User: How does a helical binder grip a ferredoxin, an iron-sulfur electron carrier, where a loop rich in cysteine and glycine offers exposed backbone but few large side chains? This one comes from Phormidium ambiguum IAM M-71.

Target: MSTKTVLVCQSKACRKLGAAKVLAVFLAHSVPEVTVIGSTCLGQCGNGPMVLIEPEHIWYDRVNPDEVPAVIERHLKNDKPVLTMLYAKFHPKLK

Starting minibinder: GESVEEKIKKAIKEFMKTLEKSLEEFAKKNGIDVETAMTLKGPGEDKRDKHLAKVIKDYIEKVKAITS

In silico complex, binder last:
């Protein structure tokens, strides 16, 4: 069934905020039907580390590596976006 | 034909390319480097986001069309 693609922004600005470790934690926890990639700048790096999950269009901002397990377990494995982590600018109704 | 997954990955690639180009245009127009444009805050962030708005909107609509 449908796959998800997780984009973890690897722009210089996001890496300064810890995005390399965020990507590493996602990659270390393989989930069936989920592809994880390091992306170029997604336009929002002042609020990084940025994570975008497609095709759902769910954006997470200021993602801490310690929060990644919650995204994996709740969102990727159980289809329940982590509402407290949502990027409010792009998800104003849900946060 | 192309699978939904292949269409989504293609749309993502196009989005990243178009977004990078739009950021470069914004940075040049405003006399700043791209790294500065990426991290703007306050009124500067709003101005950048208005410049990027069509690229982001077009991408969202494209993905919705693929998955509808």
């Amino acid at each position: 069934m449908s796959t998800k693609t997780v984009l973890v922004c690897q722009s210089k600005a996001c890496r300064k905020l810890g995005a390399a470790k965020v990507l590493a934690v996602f990659l270390a926890h393989s989930v069936p039907e989920v592809t994880v990639i390091g992306s170029t700048c997604l336009g929002q790096c002042g609020n990084g580390p940025m994570v975008l999950i497609e095709p759902e269009h769910i954006w997470y901002d200021r993602v801490n590596p310690d929060e990644v397990p919650a995204v994996i377990e709740r969102h990727l494995k159980n289809d329940k976006p982590v509402l407290t982590m949502l990027y409010a600018k792009f998800h104003p109704k849900l946060k | 034909g192309e699978s939904v997954e292949e269409k989504i990955k293609k749309a993502i690639k196009e989005f990243m390319k178009t977004l990078e180009k739009s950021l470069e245009e914004f940075a040049k127009k405003n006399g700043i480097d791209v790294e500065t444009a990426m991290t703007l805050k306050g009124p500067g962030e709003d101005k950048r986001d208005k410049h990027l708005a069509k690229v982001i909107k077009d991408y969202i609509e494209k993905v919705k069309a693929i998955t509808s």

Reply: It has to satisfy polar groups that would otherwise bond to water, while covering the nonpolar patches nearby. All structures and outcomes here are computed, with binding judged from models of the complex rather than measured. Each mutation is made on the best design so far, the working design.

User: What happens with L to R at position 19 and V to I at position 63?

Reply: Computed binding goes down sharply. Binder L19 rests on target L42, and binder V63 on target P55, but the variant has no reliable placement. Burying arginine's charge against leucine may be costly, though the mutations are not tested separately.

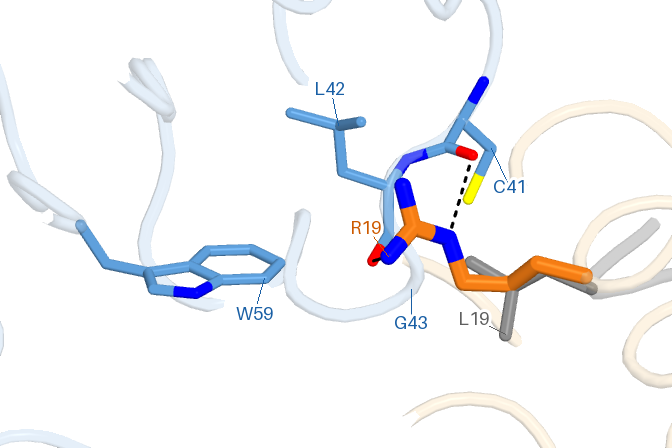
L to R at position 19 near target C41, L42, G43 and W59, with the old side chain gray, the new one orange and target residues blue. Only one of the repeated predictions is pictured each time, with dashes for its possible hydrogen bonds; the text goes by what most predictions agree on, which may be fewer bonds.

User: And T to H at position 39?

Reply: This design is predicted to bind worse. In helix 2, threonine lies against target G46, whereas histidine meets target A13. Despite added packing from helix 1, binder E35 loses its salt bridge to target K12, and binder R48 its hydrogen bond to target G43. The ring may be too bulky here.

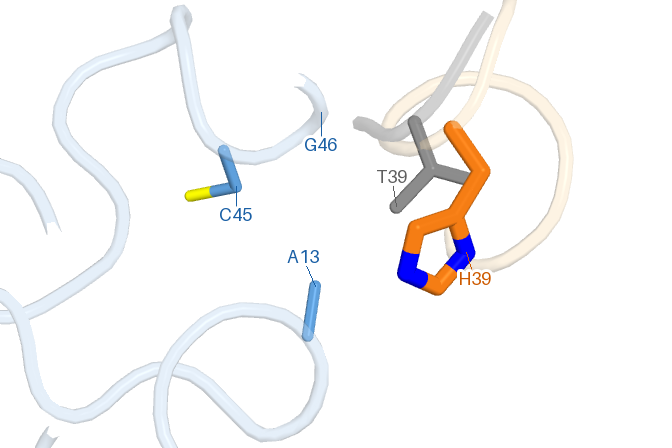
T to H at position 39, with target A13, C45 and G46.

User: What about L to F at position 23 with K to E at position 64?

Reply: The pair is predicted to be strongly deleterious. Binder L23 sits against target C41, while binder K64 has no lasting contact. The variant's pose is uncertain, so crowding by phenylalanine is only a possibility.

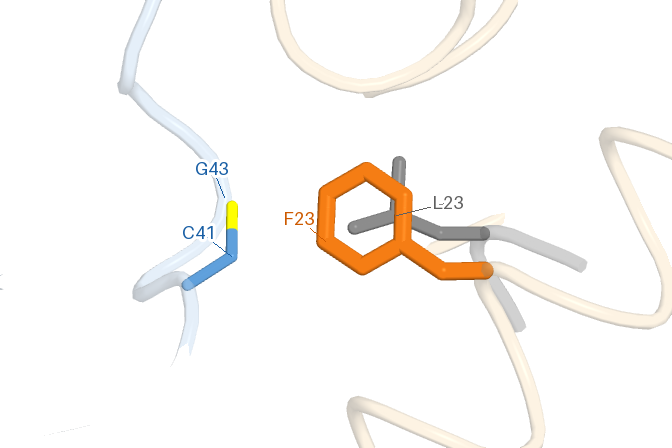
L to F at position 23, with target C41 and G43.

User: How does V to P at position 63 fare?

Reply: Computed binding goes down. Valine covers target P55, but proline only grazes target H57. New contacts appear elsewhere, while binder T39 leaves target G46. Proline lacks a backbone amide hydrogen and may distort the end of helix 3.

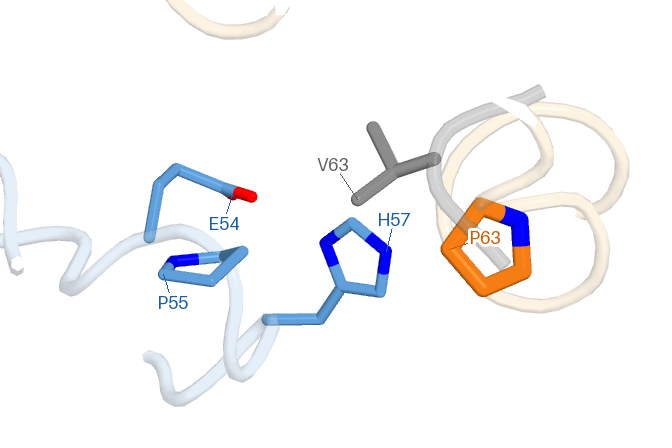
V to P at position 63, with target E54, P55 and H57.

User: What of R to L at position 48 plus I to F at position 56?

Reply: The design is predicted to bind far worse, and no dependable complex emerges. Binder R48 hydrogen-bonds to the backbone of target G43, and binder I56 brushes target F90. Leucine removes a positive charge near target K89 but cannot make that bond; phenylalanine's bulk could also be responsible.

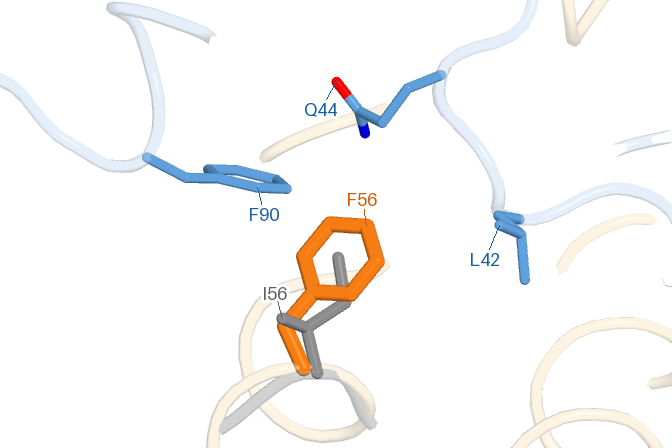
I to F at position 56, overlaid on the earlier pose, with target L42, Q44 and F90.

User: And E to K at position 35 with M to F at position 38?

Reply: Computed binding falls, and the placement becomes uncertain. Binder E35 forms a salt bridge with target K12, which lysine would be expected to repel. Binder M38 lies on target C41 and bonds backbone to backbone with target G46, an arrangement a rigid ring might disturb. Either could account for the loss.

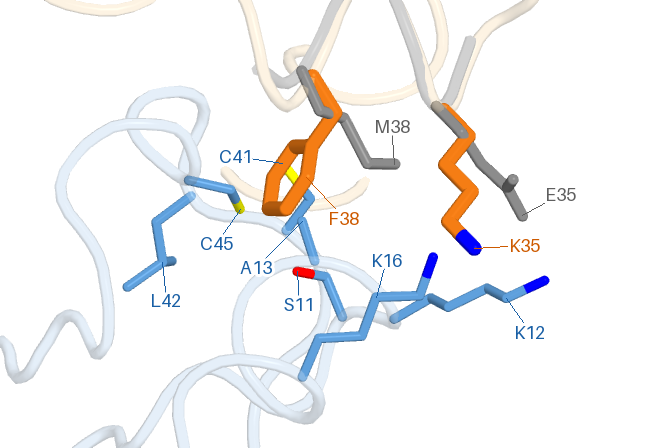
M to F at position 38 and E to K at position 35, overlaid on the earlier pose, with target residues including K12, C41 and C45.

User: What follows from M to F at position 16 and L to E at position 52?

Reply: Together they are predicted to be highly deleterious. Binder M16 contacts target S39, and binder L52 skims target G43. With no trustworthy pose for the variant, a poorly fitting ring and a partly buried carboxylate are both plausible causes.

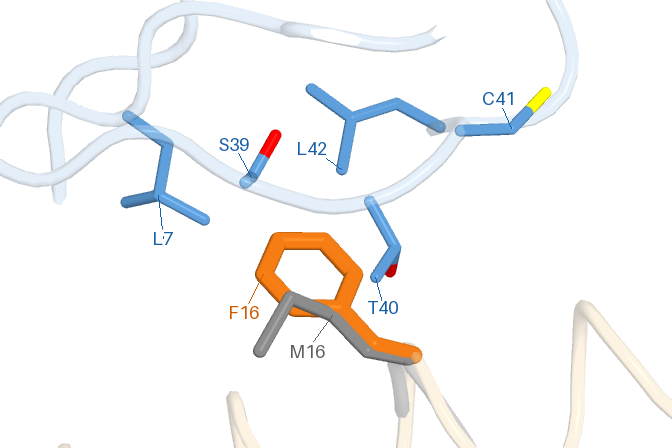
M to F at position 16, overlaid on the earlier pose, with target L7 and S39 through L42.

User: How about T to N at position 39?

Reply: Computed binding drops steeply. Threonine meets target G46, but with asparagine the binder finds no settled position. As with histidine, a larger polar side chain may fit poorly against this loop.

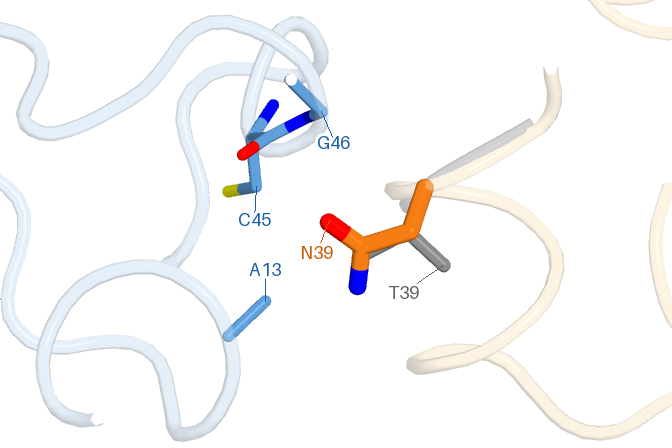
T to N at position 39, overlaid on the earlier pose, with target A13, C45 and G46.

User: What about E to K at position 5 and D to K at position 49?

Reply: This design is predicted to bind much worse, with no clear docking. Binder E5 touches target T3, while binder D49 hydrogen-bonds to target Q44 and pairs with target K89. Turning that attraction into repulsion is a likely cause, though it is not isolated.

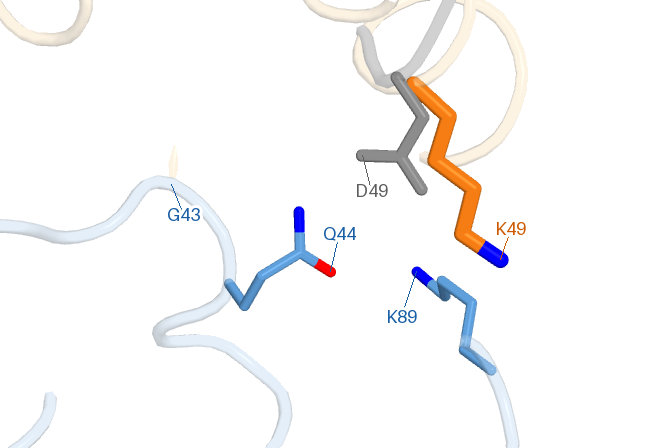
D to K at position 49, overlaid on the earlier pose, with target G43, Q44 and K89.

User: And E to M at position 45 with V to L at position 63?

Reply: Computed binding goes far down, leaving the pose unresolved. Methionine cannot reproduce binder E45's hydrogen bond to target N47 and salt bridge to target K89. Leucine may also suit target P55 less well than valine does.

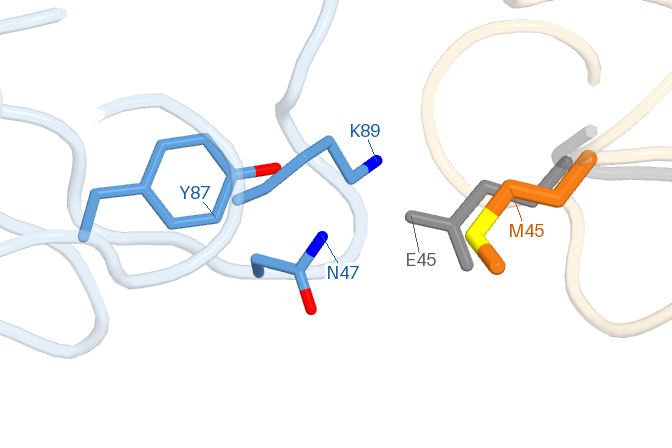
E to M at position 45, overlaid on the earlier pose, with target N47, Y87 and K89.

User: What does K to I at position 41 do?

Reply: It is predicted to be severely deleterious, and the binder cannot be placed reliably. In the binder's loop, K41 hydrogen-bonds to target N47 and the backbone of target G46. Isoleucine's side chain can do neither, which may outweigh removing a like charge near target R62.

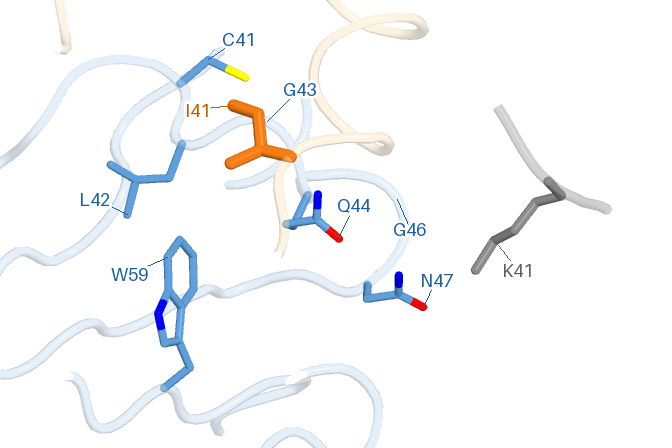
K to I at position 41, overlaid on the earlier pose, with target residues including Q44, G46 and N47.

User: How do K to E at position 29 and M to K at position 38 fare?

Reply: Computed binding goes up greatly, and this becomes the working design. Binder K38 keeps methionine's contacts with target C41 and G46 and adds a backbone-to-backbone hydrogen bond with target C45. Binder T39 shifts from target G46 to C45, and binder E35 loses its salt bridge. Closer backbone pairing may explain the gain. Position 29, in helix 1, has no steady contact before or after, but could still contribute.

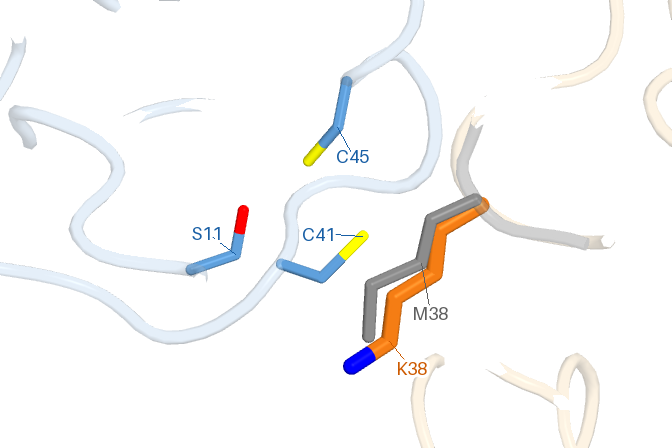
M to K at position 38, with target S11, C41 and C45.

User: What about I to L at position 56?

Reply: The result is predicted to bind far worse. In the working design, this helix 3 isoleucine has no persistent contact, while leucine lightly touches target W59 and F90. Binder V63 gains contact with target H57, and binder K9 loses a hydrogen bond to target T35. These small shifts do not explain so large a loss.

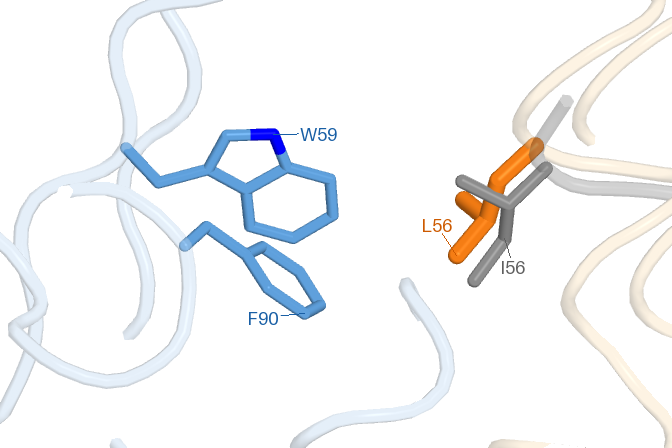
I to L at position 56, with target W59 and F90.

User: And F to L at position 15?

Reply: Computed binding goes down heavily. From helix 1, phenylalanine just reaches target L42 and L52, whereas leucine makes no consistent contact. The ring may also brace the binder's own helices, but the contacts leave that open.

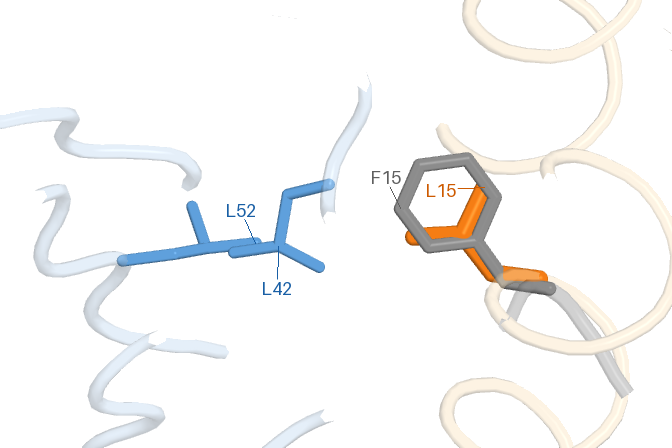
F to L at position 15, with target L42 and L52.

User: What happens with I to R at position 60?

Reply: It is predicted to be beneficial and is carried forward. Both side chains lie against target H57 from helix 3. Binder K9 loses its hydrogen bond to target T35, and binder I12 its contact with target E54, so the contacts do not explain the gain. Arginine may suit a partly exposed spot.

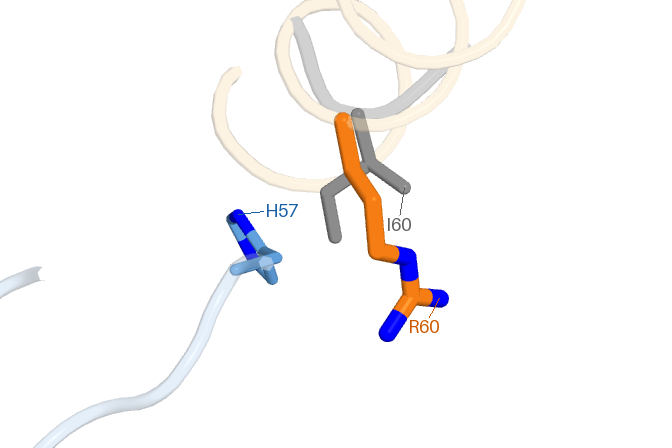
I to R at position 60, with target H57.

User: And T to A at position 39 with T to S at position 67?

Reply: This design is predicted to bind better, and both mutations are kept. Threonine at position 39 presses on target C45, while alanine only brushes target A13, C45 and G46. Position 67 stays against target P55. Binder L23 regains contact with target C41, and binder K41 loses its hydrogen bond to target G46. A preference for a small residue at position 39 fits the histidine and asparagine results, though serine may share the credit.

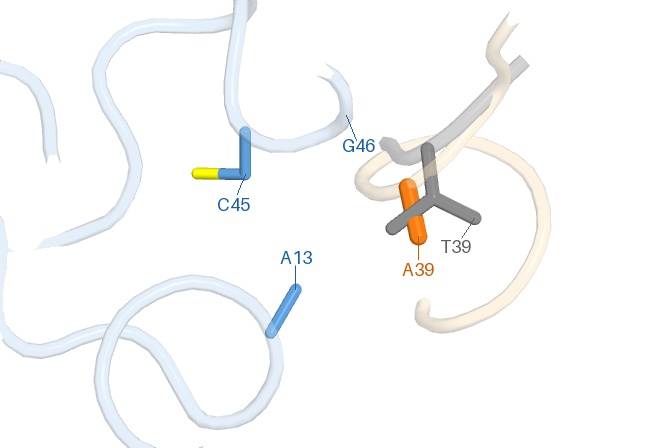
T to A at position 39, with target A13, C45 and G46.

User: Which design is best overall, and what does this target want?

Reply: The best combines K to E at position 29, M to K at position 38, T to A at position 39, I to R at position 60 and T to S at position 67. It is predicted to bind far better than the start, with a confidently modelled interface.

Final design: GESVEEKIKKAIKEFMKTLEKSLEEFAKENGIDVETAKALKGPGEDKRDKHLAKVIKDYREKVKAISS

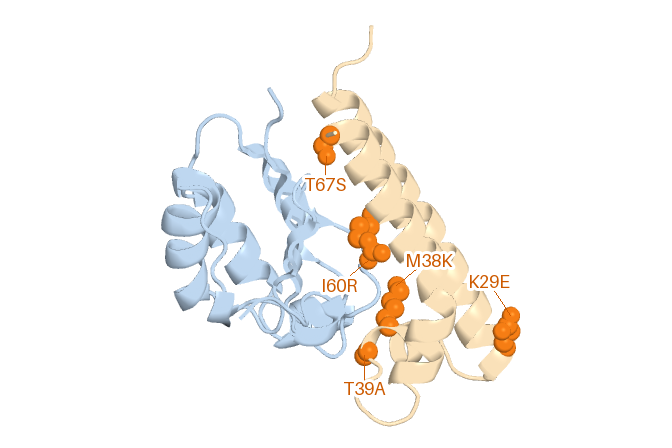
The final complex, with the target pale blue, the binder pale orange and side chains that differ from the start as orange spheres.

The predictions favor a nonpolar face on helix 1, with binder I12, M16, L19 and L23 covering target L7, S39, L42 and C41, and an aromatic ring at position 15. At the target's cysteine-rich loop, they favor a flexible binder K38 whose backbone pairs with target C45, a small residue at position 39 and lysine at position 41.

From helix 3, acidic E45 and D49 pair with target K89, R48 bonds to the backbone of target G43, and Y59 bonds to target E54. Binder R60 lies along target H57, while compact V63 and S67 cover target P55.

The predictions argue against larger polar residues at binder position 39, isoleucine at 41, proline at 63 and even conservative leucine substitutions at 15 or 56. Less certainly, because the evidence comes from paired mutations, they disfavor adding charge or bulk to the nonpolar face and removing the acids facing target K89.